Designing a nanobody against a Silvibacterium Hpt domain

The target is an Hpt domain-containing protein from Silvibacterium, and the sequence used here may cover just one domain of it.

Target sequence: MTDPTAQEKIAQALRGIWISSRATLEERISVLTQAGQALAAGTLDDSLRQQAESAAHKLAGVLGTFGMPRGSALASQLEQALGNEKSNDRHAEVQQWLVELREEMAAQDRRCA

The binder is a nanobody of 125 residues, starting from this sequence: QVQLVESGGGVVQTGDSLMLSCTVSGHTFSSPYLGWFRQTPRKQREFVAAIAWESGDTIYGNSVKGRFTVSRDNAKNMVYLRMNSLKPEDTAVYFCAVTPGGPEAALFDLLYDYWGQGTQVTVSS

Residues are numbered sequentially along each chain, with no antibody numbering scheme. The site on the target is helical. It includes a stretch of mostly small or polar residues (G16, I17, S20, S21, A23, T24, L25, E27 and R28), along with K58, V62 and T65 farther down the chain. The starting nanobody meets it mainly through the CDR3 loop, with F29 of CDR1 resting against the target's E27.

All structures and binding outcomes described here come from a computer model, and none is measured. Each variant carries one or more swaps in the nanobody and is compared with the parent sequence, the best design up to that point.

1. What does L to M at position 110 do? The swap is predicted to improve binding. This CDR3 residue keeps its backbone hydrogen bond to the target's R28, and methionine adds packing against the target's V62. Its longer, flexible side chain probably reaches a hydrophobic surface that the branched leucine misses. The variant becomes the parent sequence.

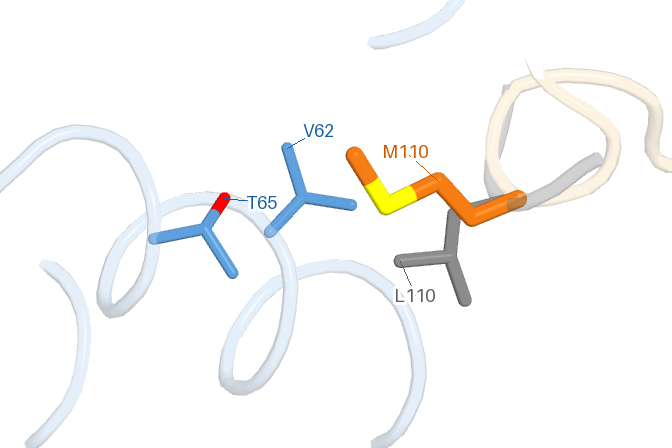
L to M at position 110 near the target's V62 and T65, with the old side chain in gray, the new one in orange and target residues in blue. Throughout, dashed lines are the polar contacts of just the one model drawn; the discussion ignores those that don't recur across predictions.

2. What about P to Y at position 32 together with G to S at position 101? The pair is predicted to improve binding. Position 32, in CDR1, has no lasting contact with the target in either form. In CDR3, G101 only grazes the target, whereas serine lies against the target's S21 and hydrogen bonds to T24 and to the backbone of both residues. The binder's L111 also settles against T24, although G102 and E104 give up some hydrogen bonding to the target's S20. A small hydroxyl group seems well suited to this polar surface, but the swaps are not tested separately. Both are carried forward.

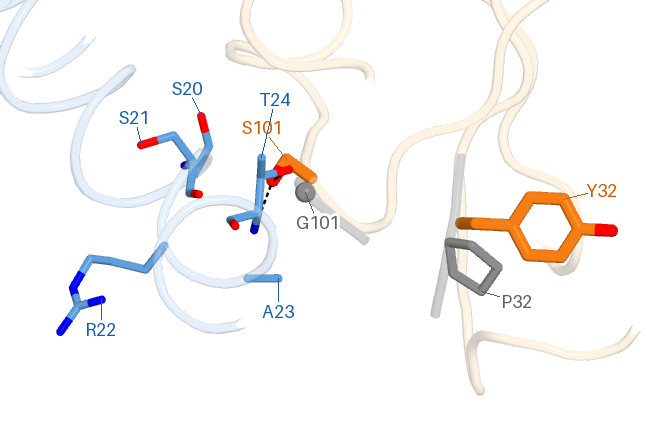
G to S at position 101 and P to Y at position 32, with target residues S20 to T24.

3. How does the design respond to S to G at position 101 and M to L at position 110? These reversions are predicted to impair binding severely. Glycine retains only a backbone hydrogen bond to the target's T24, and leucine loses the packing that methionine makes in the parent on the target's V62 and T65. The binder's G102 and E104 recover their bonds to S20, apparently without making up the loss. Y32 is still present, so it seems unable to sustain the gains by itself. The parent sequence stays.

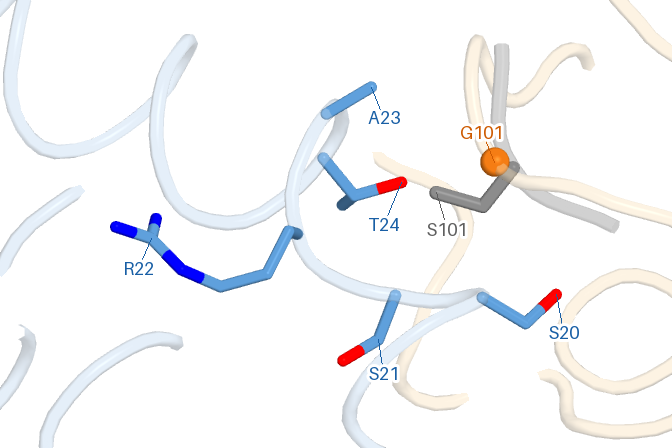
S to G at position 101 beside target residues S20 to T24.

4. What follows from S to G at position 101, E to Y at position 104 and D to N at position 113? The combination is predicted to impair binding. The serine's side-chain bonds disappear, while Y104 adds contact with the target's G16 and a backbone hydrogen bond to S20. D113 forms salt bridges with the target's R28 and K58, despite lying near the like-charged E27. Asparagine trades these for hydrogen bonds to E27, R28 and the T24 backbone. Losing the charge pairing and the serine may outweigh the new contacts, and the variant is set aside.

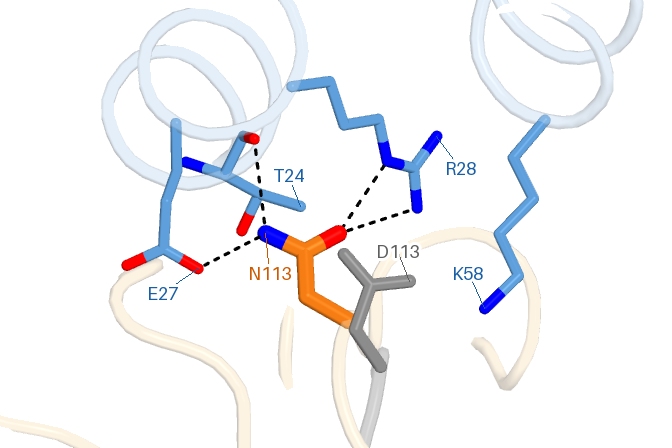
D to N at position 113 among the target's T24, E27, R28 and K58.

5. How do P to L at position 100 and L to A at position 111 fare? They are predicted to impair binding greatly, and the model finds no reliable pose, so there are no new contacts to read. In the parent sequence, P100 rests on the target's A23 and T24, and L111 on S21 and T24. Alanine may leave a hollow where L111 sits, but the effect of L100 cannot be separated from this. Neither swap is kept.

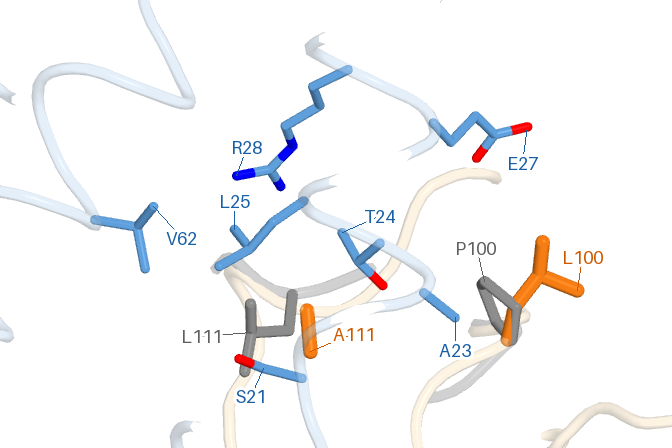
L to A at position 111 and P to L at position 100, overlaid on the parent's pose near the target's S21, A23, T24 and V62.

6. What happens with F to L at position 29, P to I at position 103 and D to G at position 113? This variant is predicted to impair binding sharply, with no dependable placement on the target. It shrinks the side chain lying on the target's E27, replaces a proline that brushes S20, and removes the salt bridges to R28 and K58. The lost charge is a plausible cause, as is a looser CDR3 loop. The parent sequence is unchanged.

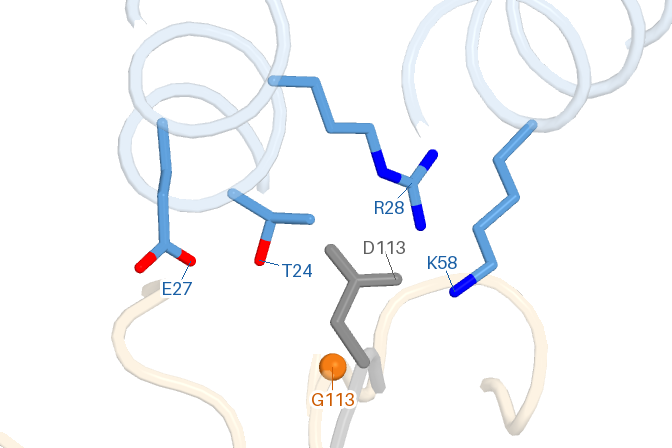
D to G at position 113, overlaid on the parent's pose with the target's E27, R28 and K58.

7. What is the effect of M to D at position 110? On its own, this swap is predicted to impair binding severely, and the pose becomes uncertain. Methionine covers the target's V62 and T65. Aspartate is shorter and charged, so it probably cannot reach that surface and is costly to shield from water. Having the target's positive R28 nearby does not appear to compensate, and M110 stays.

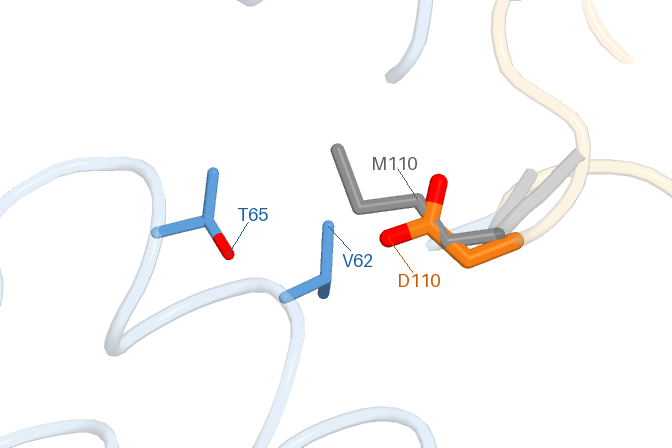
M to D at position 110, overlaid on the parent's pose beside the target's V62 and T65.

8. And L to F at position 111? The single swap is predicted to impair binding greatly, leaving no trustworthy complex. Leucine fits against the target's S21 and T24 while its backbone hydrogen bonds to T24. Phenylalanine is also hydrophobic, so the likely difficulty is shape: a broad, rigid ring may not fit so close to the helix. Leucine is retained.

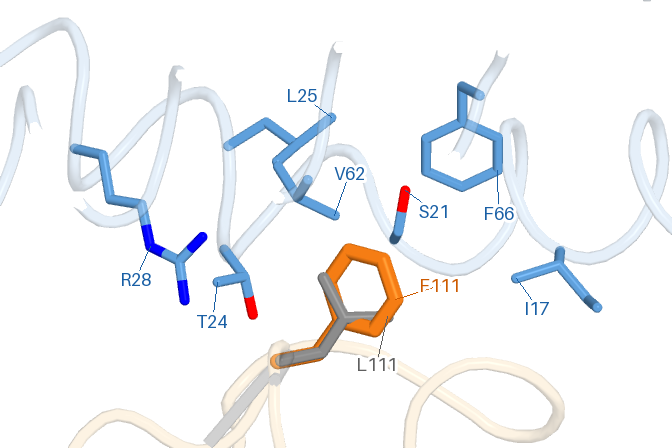
L to F at position 111, overlaid on the parent's pose among the target's I17, S21, T24, L25 and V62.

9. What comes of F to V at position 29, M to G at position 110 and L to F at position 111? Together they are predicted to impair binding drastically, again without a settled pose. Glycine removes the side chain that covers the target's V62 and T65, and valine offers less surface to E27. Since F111 has a similar result alone, little can be learned about the other two swaps, except that they do not rescue it. The variant is dropped.

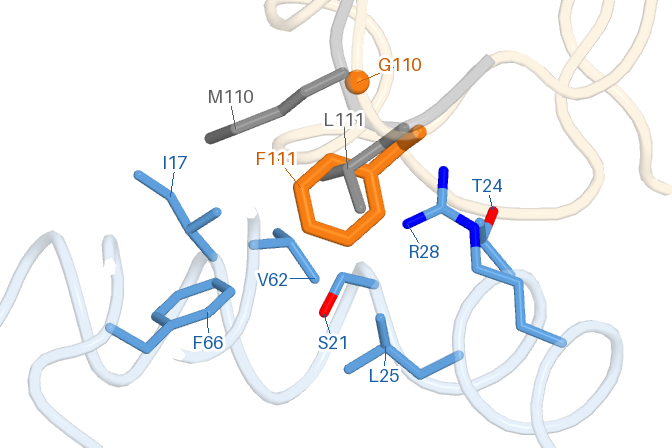
L to F at position 111 and M to G at position 110, overlaid on the parent's pose near the target's S21, T24, R28 and V62.

10. Where do S to Y at position 101, A to L at position 105 and M to V at position 110 lead? The set is predicted to impair binding heavily, and the model cannot place the nanobody with confidence. S101 and A105 are small residues lying close against the target's S20 to T24 stretch, where larger ones may collide with the helix. Valine may also be too short to reach the target's V62 and T65. None of the three is carried forward.

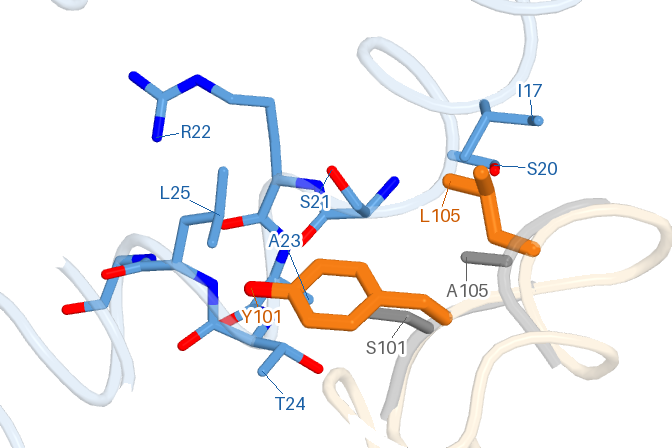
S to Y at position 101 and A to L at position 105, overlaid on the parent's pose along the target's I17 and S20 to E26.

11. What do E to S at position 54, P to I at position 100 and L to R at position 107 bring? These swaps are predicted to improve binding. Position 54 in CDR2 and position 107 in CDR3 make no lasting target contact before or after. Isoleucine keeps the proline's packing on the target's A23 and T24 and extends it to E27. The loop's contacts also shift: S101 lets go of the target's S21 and the T24 backbone but gains a bond from its own backbone to T24, and E104 again hydrogen bonds to S20. The wider reach of I100 is the most visible explanation, though the other swaps make the binder more positive and could act indirectly. All three enter the parent sequence.

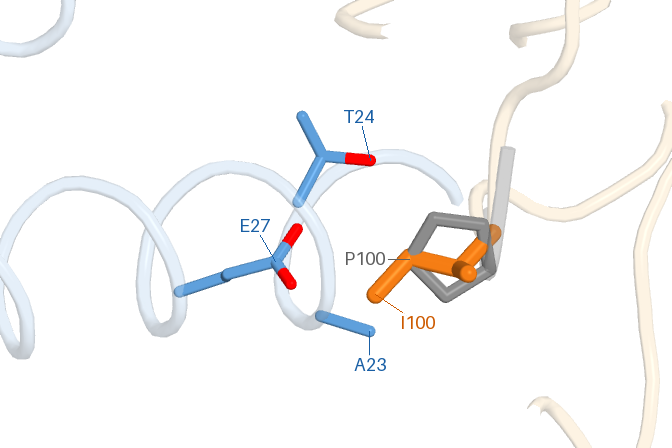
P to I at position 100 beside the target's A23, T24 and E27.

12. How does the nanobody take P to V at position 103 with D to N at position 113? The pair is predicted to impair binding severely, and no reliable pose emerges. Asparagine cannot form the salt bridges to the target's R28 and K58. Variant 4 still holds a pose with N113, so losing P103 may matter too. That proline only skims the target's S20, but it could help shape the loop. The parent sequence stands.

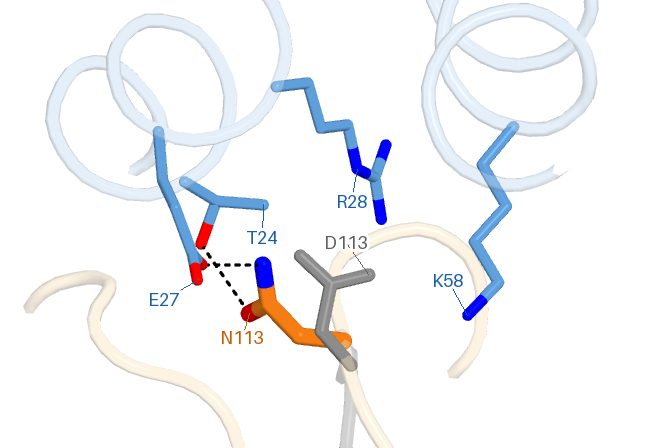
D to N at position 113 with the target's T24, E27, R28 and K58.

13. What results from I to P at position 100, S to G at position 101 and P to G at position 103? The variant is predicted to impair binding by a wide margin. Proline no longer reaches the target's E27, G101 lacks the hydroxyl that bonds to T24, and G103 has no lasting contact. The binder's E104 also loses its packing on G16 and its hydrogen bonds to S20. The added glycines may leave the loop too flexible to hold these contacts, and the swaps are discarded.

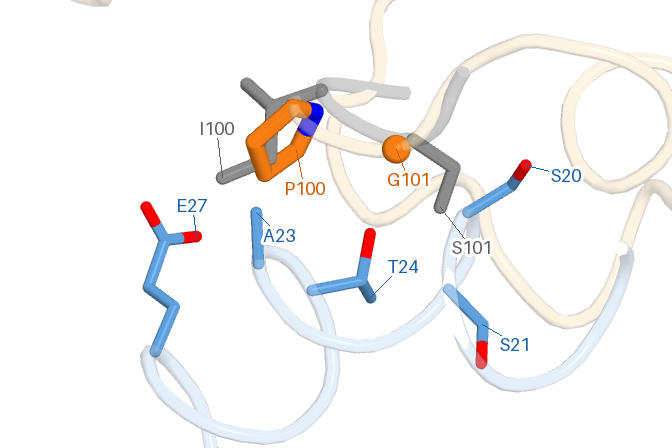
I to P at position 100 and S to G at position 101, facing the target's S20, S21, A23, T24 and E27.

14. What about F to A at position 29 combined with S to T at position 101? This is predicted to impair binding greatly, with the pose left in doubt. Threonine keeps a hydroxyl, but its extra methyl group may crowd the spot where serine bonds to the target's T24. F29 only grazes the target's E27 in this parent, yet it could be supporting the nanobody's own loops. The contacts cannot distinguish these explanations, and neither swap is adopted.

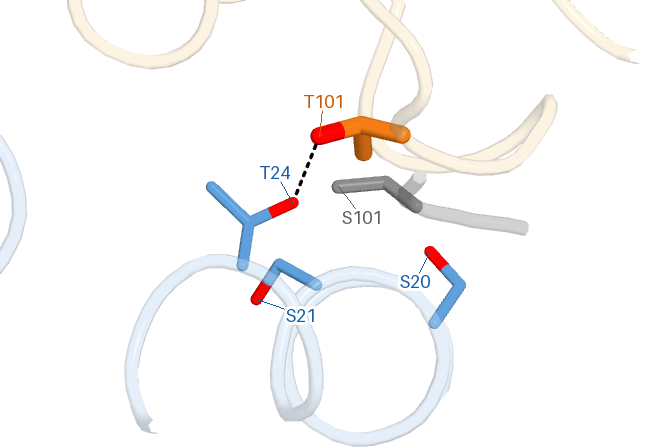
S to T at position 101 near the target's S20, S21 and T24.

15. How do I to V at position 100 and F to R at position 108 compare with the parent sequence? They are predicted to impair binding. Valine still covers the target's A23 and T24 but falls short of E27, and the backbone bonds from S101 to T24 and from E104 to S20 are lost. Arginine keeps the phenylalanine's contact with the target's I17 and adds a hydrogen bond to T65, while M110 and L111 gain some packing. These additions seem not to offset the losses, so I100 and F108 stay.

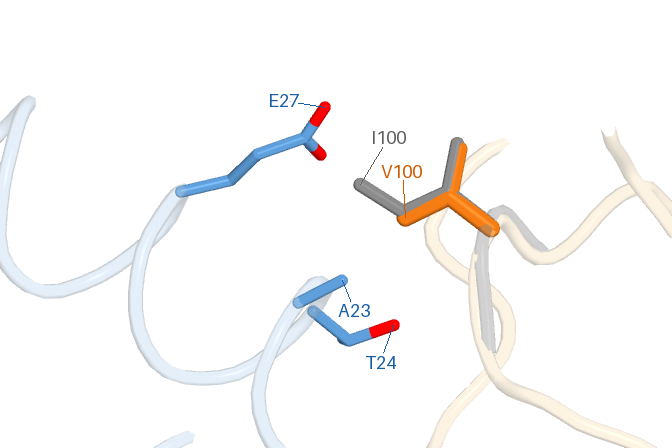
I to V at position 100 beside the target's A23, T24 and E27.

16. What does D to Y at position 113 do? This swap alone is predicted to impair binding severely, and the model gives no dependable complex. A compact, negative side chain paired with the target's R28 and K58 gives way to a large, neutral ring. The lost salt bridges and the extra bulk could both contribute. Aspartate is kept.

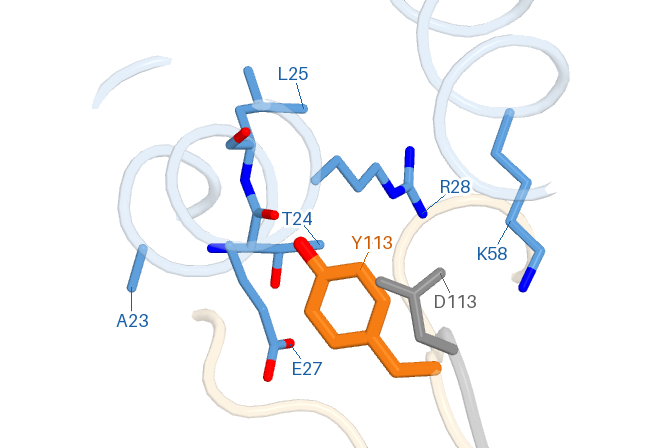
D to Y at position 113, overlaid on the parent's pose among the target's T24, E27, R28 and K58.

17. What happens with P to S at position 103, A to F at position 105 and F to V at position 108? The combination is predicted to impair binding sharply, with no convincing pose. Phenylalanine may be too large for the space that A105 occupies against the target's S20 and S21. Valine offers less surface to the target's I17, and serine lacks the proline's rigidity. No single swap can be blamed, and the parent sequence is retained.

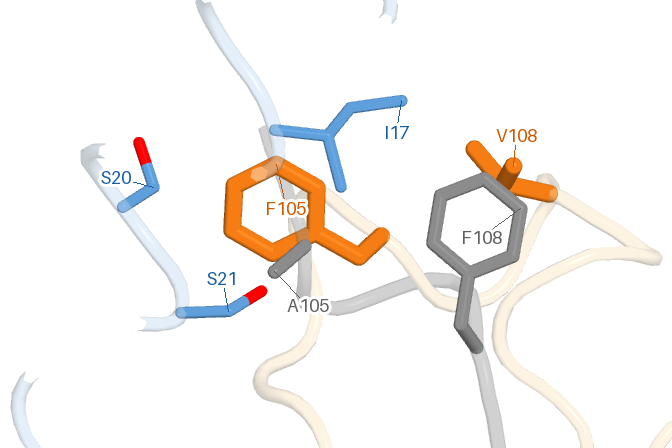
A to F at position 105 and F to V at position 108, near the target's I17, S20 and S21.

The best design overall is variant 11. It differs from the start by Y32, S54, I100, S101, R107 and M110, has a confidently modelled interface, and is predicted to bind far better.

Final sequence: QVQLVESGGGVVQTGDSLMLSCTVSGHTFSSYYLGWFRQTPRKQREFVAAIAWSSGDTIYGNSVKGRFTVSRDNAKNMVYLRMNSLKPEDTAVYFCAVTISGPEAARFDMLYDYWGQGTQVTVSS

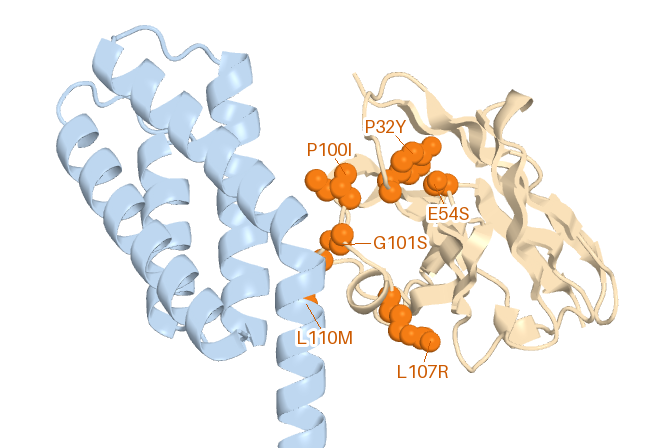
The whole final complex, with the target in pale blue, the nanobody in pale orange and the side chains that differ from the start as orange spheres.

The predictions favor a binder whose CDR3 follows the target's helix closely, with hydrophobic side chains of particular shapes. These are methionine at position 110 for the target's V62 and T65, leucine at 111 for S21 and V62, and, on less direct evidence, isoleucine at 100 for A23, T24 and E27 and phenylalanine at 108 for I17. Small residues are favored where the loop runs close to the target: serine at 101 bonding to T24, and alanine at 105 against S20 and S21. Aspartate at 113 pairs with the target's R28 and K58. The binder's T99, G102, E104 and Y114 complete the interface with hydrogen bonds to T24, S20 and E27.

The clearest things to avoid, each predicted to be very costly by itself, are aspartate at 110, phenylalanine at 111 and tyrosine at 113. Variants that remove the charge at 113, change S101, enlarge A105, or replace F29 or P103 are also disfavored, although those swaps come in combinations and their individual costs remain uncertain.